# Mutations at the interface between a nanobody and a RidA family protein

The target was a RidA family protein from Actinomycetes, and the sequence used may represent one domain of it. The binding site lay in loops that presented acidic side chains alongside hydrophobic ones.

Target sequence: MSKTAVSTENAPKPPAKFSQAVRKGNLLQVAGQVAFDPATNEIVGDDVVGQTRQTFKNIEAVLAEAGSSLADAIMVRVYLTDTAHFAPFNEVYNELIGDAPHAARTTVYVGLPGELLVEIDVLCVVD

Starting nanobody (VHH) sequence: DVQLVESGGGLVQPGGSLRLSCAASGFIFSKYDMGWFRQAPGKEREFIGSISKKRGRTFYAVSEKGRFTISRDNSKNTLYLQMNSLRPEDTAVYYCAAAKGAFGYGAPIYWGQGTLVTVSS

Predicted structure:
Amino acid sequence: MSKTAVSTENAPKPPAKFSQAVRKGNLLQVAGQVAFDPATNEIVGDDVVGQTRQTFKNIEAVLAEAGSSLADAIMVRVYLTDTAHFAPFNEVYNELIGDAPHAARTTVYVGLPGELLVEIDVLCVVD
Amino acid sequence: DVQLVESGGGLVQPGGSLRLSCAASGFIFSKYDMGWFRQAPGKEREFIGSISKKRGRTFYAVSEKGRFTISRDNSKNTLYLQMNSLRPEDTAVYYCAAAKGAFGYGAPIYWGQGTLVTVSS
């Protein structure tokens, strides 16, 4: 199967040559999303809680365009800029990720540009 | 209107140091990420580094290898670039830049007019 790009105006436009998500067969990979407002490219949220909410909003917009949702997620990769963000991130994550069975998850600590505090990518399997 | 005016450029010998300033007006300086770019003759404009608006996080292009330091003074609406151990390949027009979002993520970038730095023996 050829790969298919997913694109929606309801999520931030990629700043380089990559897609918001790519589907091939039953696999759907959402590119790392950050807390940008899709209309303005400004960062939404002054802290990791607010940024996580916007990041999930962007992920869900991409998934919806692909006919999928977080219920289809099998892997969530979380990139945080500070270990202090782990607990408040988890509170928002638990609120937004939905019901069991839950996706696998990896959380790591990285640098992100500017005032970004969180980035998330998601792999979904769609039947 | 957003205005960015660079100063401090000039001729310097290899191994020397130079401090560039960028005076900003026409916007709330503390609400913008600030950065430095440069453009050598016949080359594309290249990113040197940036400093974030709230947390003051600095990010540098690997090519400087610790020779350059970016700082900002929000009370003076001024961005600085301290350049040490200058080399002839640092010869370029140096540009101040401002962005409301992070650099490299598609946010509009406001540019200064540039200041020329020449490193020559």

Residues are numbered sequentially along each chain, not by an antibody scheme. All structures and effects on binding came from computation rather than measurement.

In the starting design, CDR2 gathered around target Glu115 through binder Ser52, Lys53, Lys54 and Arg55, while binder Arg57 hydrogen-bonded to the adjacent target backbone. In CDR3, Lys100 formed a salt bridge with target Glu42, Ala102 rested against target Pro113, and Tyr105 lay against target Phe36 and Pro113. Each trial was made from, and compared with, the best design so far, termed the reference.

## CDR1 and CDR2 around target Glu115

The D33S mutant was predicted to bind the target less avidly than the reference. Binder Asp33 had sat close to the like charge of target Glu115, so a neutral serine might have relieved repulsion. However, the mutant could not be placed confidently on the target, and the contacts left the loss unexplained.

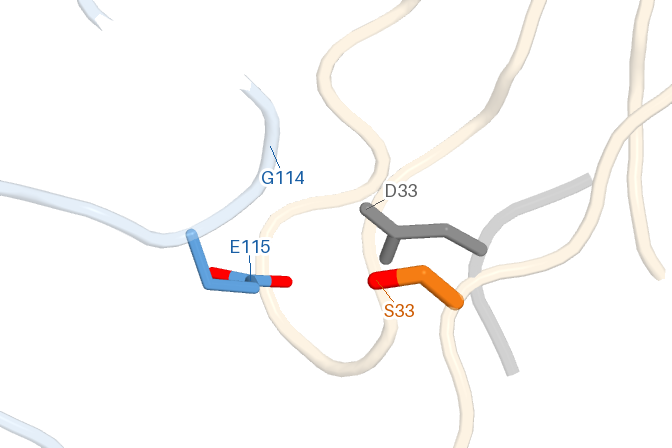
D33S beside target Gly114 and Glu115, with the old side chain in gray, the new one in orange and target residues in blue. Each close-up shows one of several predicted models, with close polar atoms joined by dashes; the description keeps to bonds found in a majority of the models.

R57H, when placed in the reference, shifted computed binding unfavorably. The arginine had hydrogen-bonded to the backbone of target Gly114 and Leu116, and the histidine variant had no reliable pose. The shorter ring was probably unable to span both backbone groups.

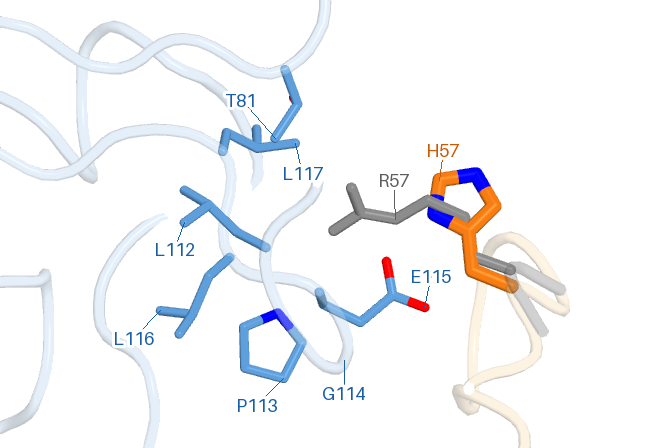
R57H with target Thr81 and the loop from Leu112 to Leu117.

By the model's reckoning, the G56I variant was a weaker binder than the reference. Binder Gly56 had only grazed target Glu115, yet with isoleucine the docking became uncertain. The CDR2 turn may need a backbone conformation that glycine allows and a branched residue resists.

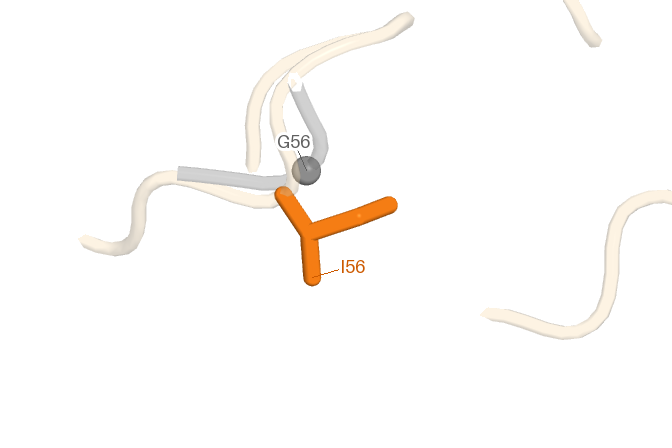
G56I, with no target residue close enough to be drawn.

The K53I mutant was expected to bind less avidly than the reference. Binder Lys53 had lain against target Glu115 and hydrogen-bonded to it through its own backbone, whereas the mutant found no convincing position. A long, positive side chain plausibly suited this acidic neighbor better than a branched hydrocarbon did.

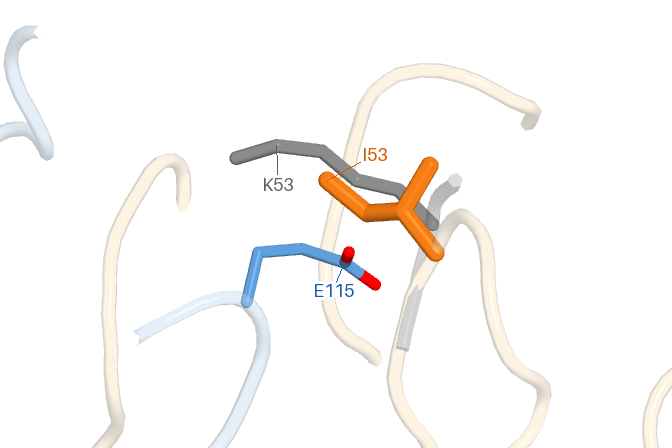
K53I beside target Glu115.

## The edge of CDR1 and the hydrophobic patch

K31D shifted predicted binding favorably, and the mutant became the reference. Neither lysine nor aspartate at this CDR1 position held a steady contact with the target. Elsewhere, binder Tyr105 gained packing against target Pro15 and a hydrogen bond from its backbone to target Asn41. The benefit therefore appeared indirect, by a route the contacts did not reveal.

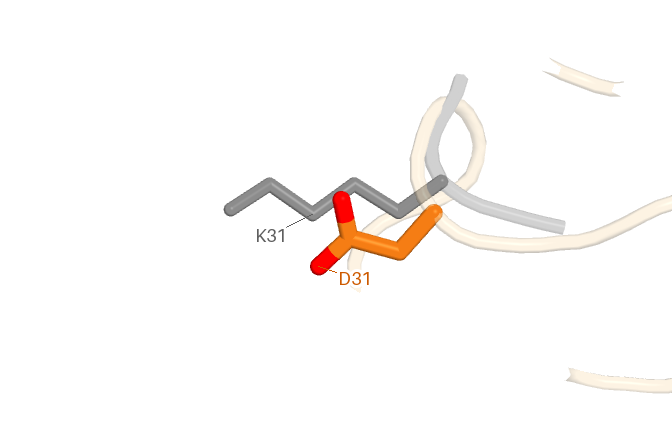
K31D, with no target residue near enough to be shown.

The A102V variant was modelled as a stronger binder than the reference and was carried forward. Alanine had touched only target Pro113, whereas valine also reached target Phe36 and Leu116. Its two extra methyl groups probably filled this hydrophobic patch more completely. Binder Arg57 also gained packing and a hydrogen bond with target Thr81, while binder Lys54 lost its hydrogen bond to the backbone of target Asp46.

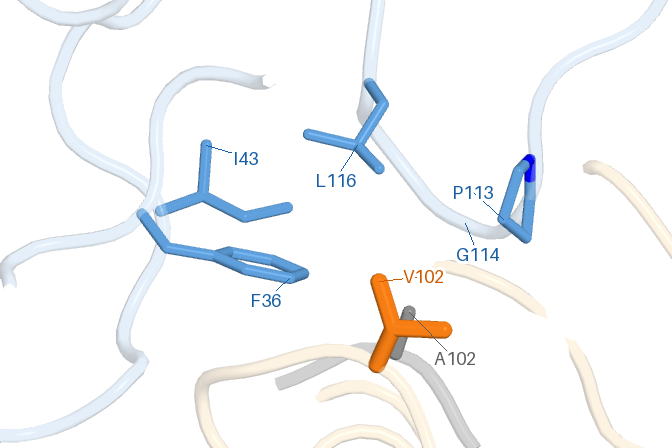
A102V among target Phe36, Ile43, Pro113, Gly114 and Leu116.

## The CDR2 turn

The R55T mutant was predicted to bind far less avidly than the reference. Binder Arg55 had formed a salt bridge and a backbone hydrogen bond with target Glu115, and had packed against both that residue and target Leu117. Threonine offered neither the charge nor the reach, which may explain why no dependable complex emerged.

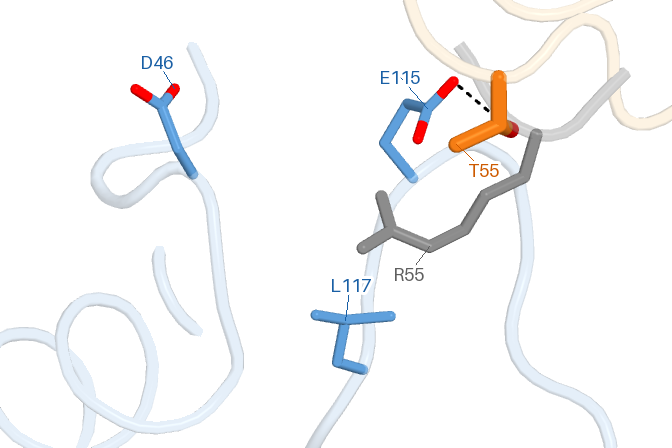
R55T with target Asp46, Glu115 and Leu117.

K54N, introduced into the reference, shifted modelled binding unfavorably. Asparagine kept the hydrogen bond from the binder backbone to target Glu115, but neighboring binder Arg55 no longer packed against that glutamate. Removing a positive charge near acidic target residues may also have contributed.

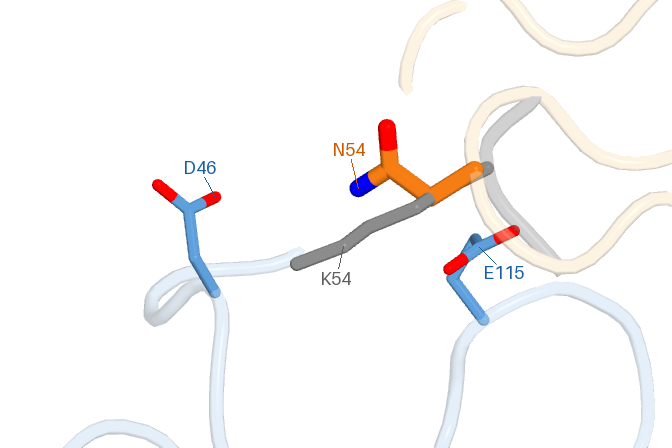
K54N with target Asp46 and Glu115.

By the model's reckoning, the S52N variant was a far weaker binder than the reference. Binder Ser52 had nestled against target Gly114 and Glu115 and hydrogen-bonded to the latter. Asparagine can also donate hydrogen bonds, but the variant had no trustworthy pose, suggesting that size and geometry mattered here.

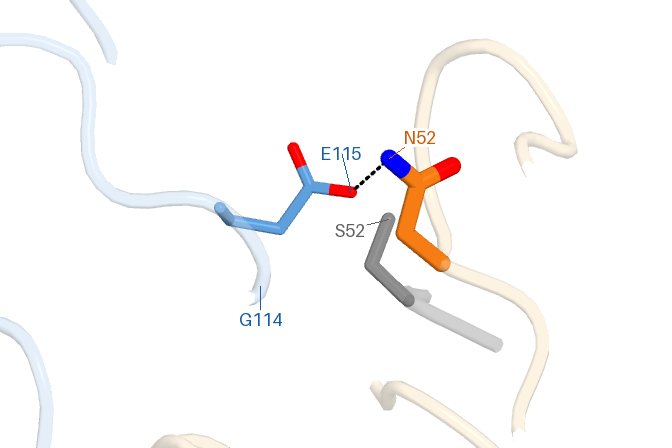
S52N beside target Gly114 and Glu115.

The R55P mutant was expected to bind much less avidly than the reference, and its placement was unresolved. Proline lacked both the charge and the backbone amide hydrogen with which arginine had engaged target Glu115. Its ring may also have distorted the turn.

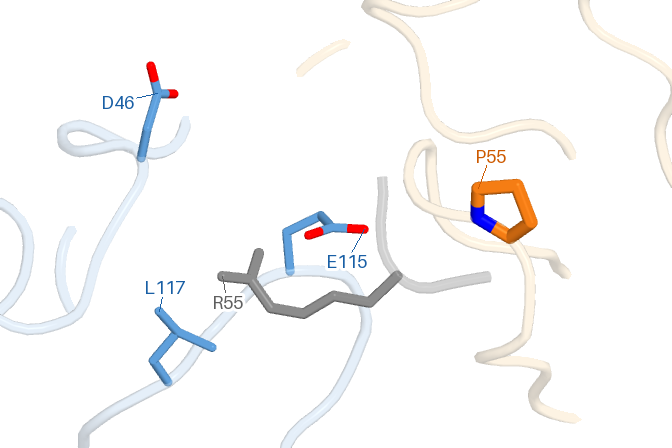
R55P laid onto the earlier design's pose, with target Asp46, Glu115 and Leu117.

S52Y caused a large unfavorable shift in computed binding. Serine had fitted closely against target Gly114 and Glu115, whereas the tyrosine variant could not be docked with confidence. As with asparagine, a larger side chain probably found too little room.

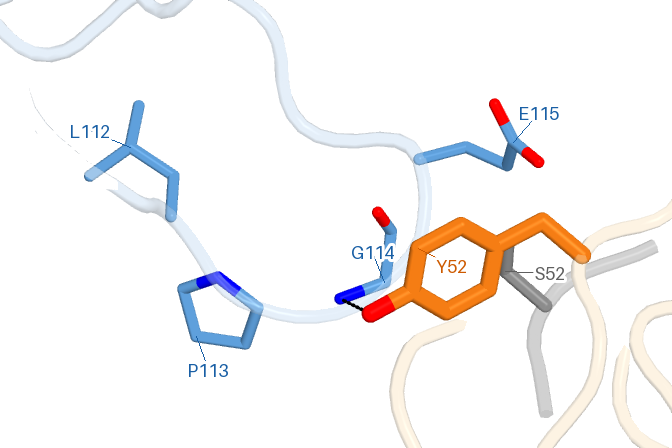
S52Y with target Leu112, Pro113, Gly114 and Glu115.

## CDR3 near target Asn41

The G106F variant was modelled as a far weaker binder than the reference. Binder Gly106 had only brushed target Asn41; phenylalanine made no lasting contact, and the nanobody shifted on the target. Binder Val102 left target Phe36, Pro113 and Leu116 for target Asn41. New packing of binder Phe103 against target Phe36, and of binder Arg57 against target Gly114, apparently did not compensate.

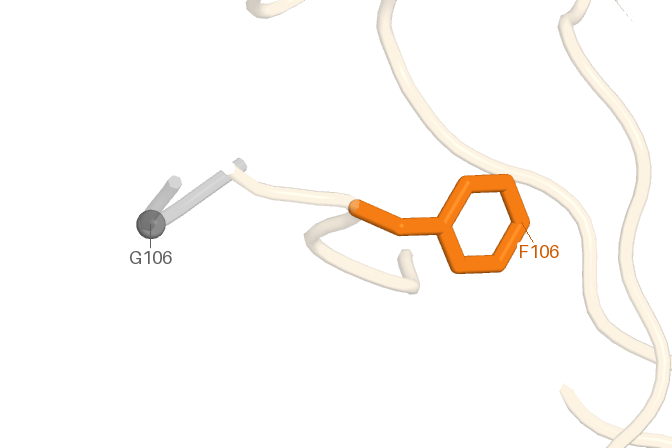
G106F with the old binder laid onto the new pose and no target residue close enough to be drawn.

## Contacts across CDR2 and CDR3

The K53R mutant was predicted to bind far more avidly than the reference, which it replaced. Like lysine, arginine lay against target Glu115 and hydrogen-bonded to it through its backbone. The new contacts arose elsewhere: binder Lys54 regained its hydrogen bond to the backbone of target Asp46, binder Lys100 formed a backbone-to-backbone hydrogen bond with target Ile43, and binder Ala107 packed against target Glu42. Arginine kept the positive charge that isoleucine had removed, and its broader guanidinium group may have helped seat both loops.

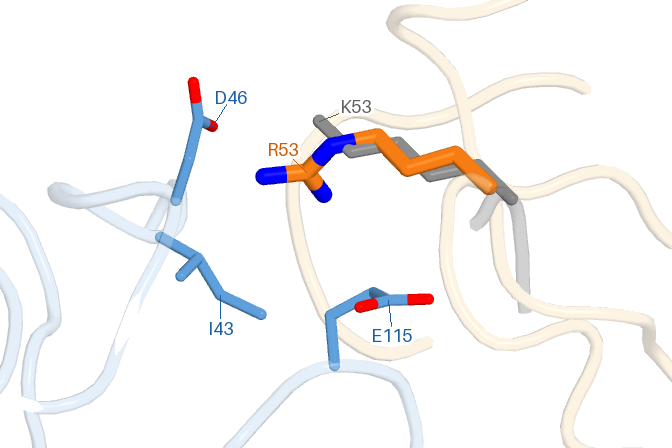
K53R with target Ile43, Asp46 and Glu115.

R57Q, when placed in this reference, shifted predicted binding unfavorably. Glutamine kept the hydrogen bond to the backbone of target Gly114 but lost the contacts with target Thr81 and Leu116. Binder Arg55 gave up packing against target Leu117 and gained a hydrogen bond to the target Gly114 backbone, while binder Lys54 gained packing against target Glu115. Together with the histidine trial, this suggested that position 57 benefited from arginine's length and multiple donors.

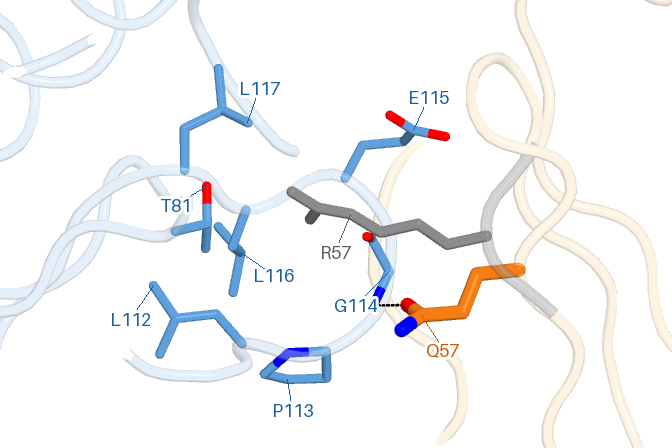
R57Q with target Thr81 and the loop from Leu112 to Leu117.

By the model's reckoning, the Y105F variant was about as good a binder as the reference, which was retained. Phenylalanine preserved the packing against target Pro15 and Phe36 and the backbone hydrogen bond to target Asn41, losing only the contact with target Pro113. The hydroxyl thus appeared to contribute little.

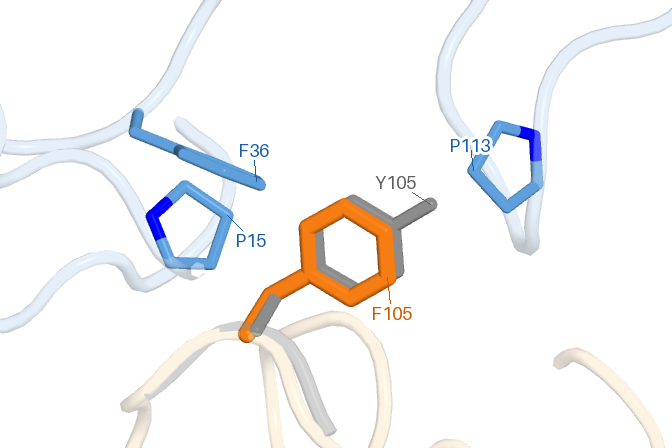
Y105F with target Pro15, Phe36 and Pro113.

The R55S mutant was expected to bind far less avidly than the reference. Serine hydrogen-bonded to target Glu115 through both backbone and side chain, but the salt bridge and the packing against target Glu115 and Leu117 disappeared. Binder Arg57 also lost hydrogen bonds to target Thr81 and Leu116, gaining one to the backbone of target Leu112. A neutral hydrogen bond seemed a poor substitute for arginine's charge and reach, consistent with the threonine and proline trials.

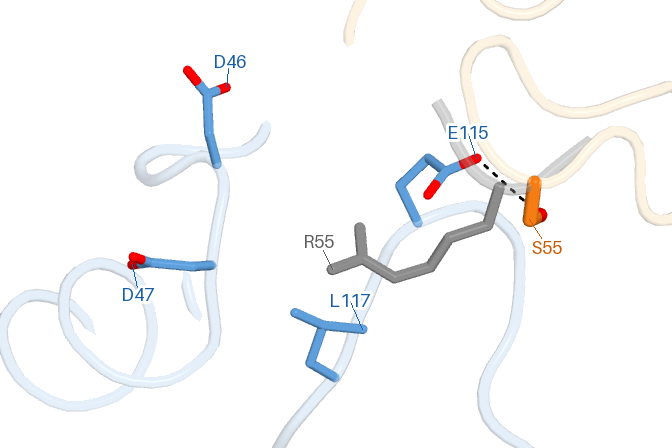
R55S with target Asp46, Asp47, Glu115 and Leu117.

## The interface as a whole

The best design overall was K31D+K53R+A102V. It was predicted to bind far better than the starting nanobody, and its interface was modelled with moderate confidence.

Final sequence: DVQLVESGGGLVQPGGSLRLSCAASGFIFSDYDMGWFRQAPGKEREFIGSISRKRGRTFYAVSEKGRFTISRDNSKNTLYLQMNSLRPEDTAVYYCAAAKGVFGYGAPIYWGQGTLVTVSS

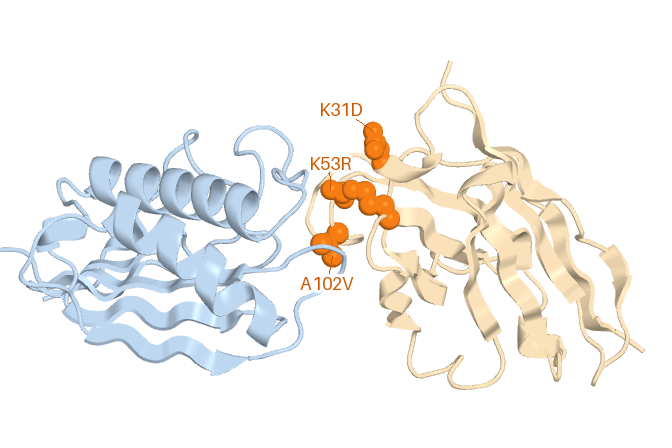
The whole final complex, with the target in pale blue, the binder in pale orange and side chains that differ from the start as orange spheres.

The predictions favored a positively charged CDR2 wrapped around target Glu115. On the binder, this meant a small serine at 52, arginine at 53, lysine at 54, a salt-bridging arginine at 55, glycine at 56, and an arginine at 57 that reached target Thr81 and the backbone of target Gly114 and Leu116. In CDR3, they favored valine at 102 against target Phe36, Pro113 and Leu116, and accepted either tyrosine or phenylalanine at 105. In CDR1, aspartate was preferred to lysine at 31 and to serine at 33, for reasons that direct contacts did not explain.

The changes to avoid, according to these predictions, were shorter neutral replacements for the basic CDR2 residues, especially Arg55, and added bulk at binder positions 52, 56 and 106.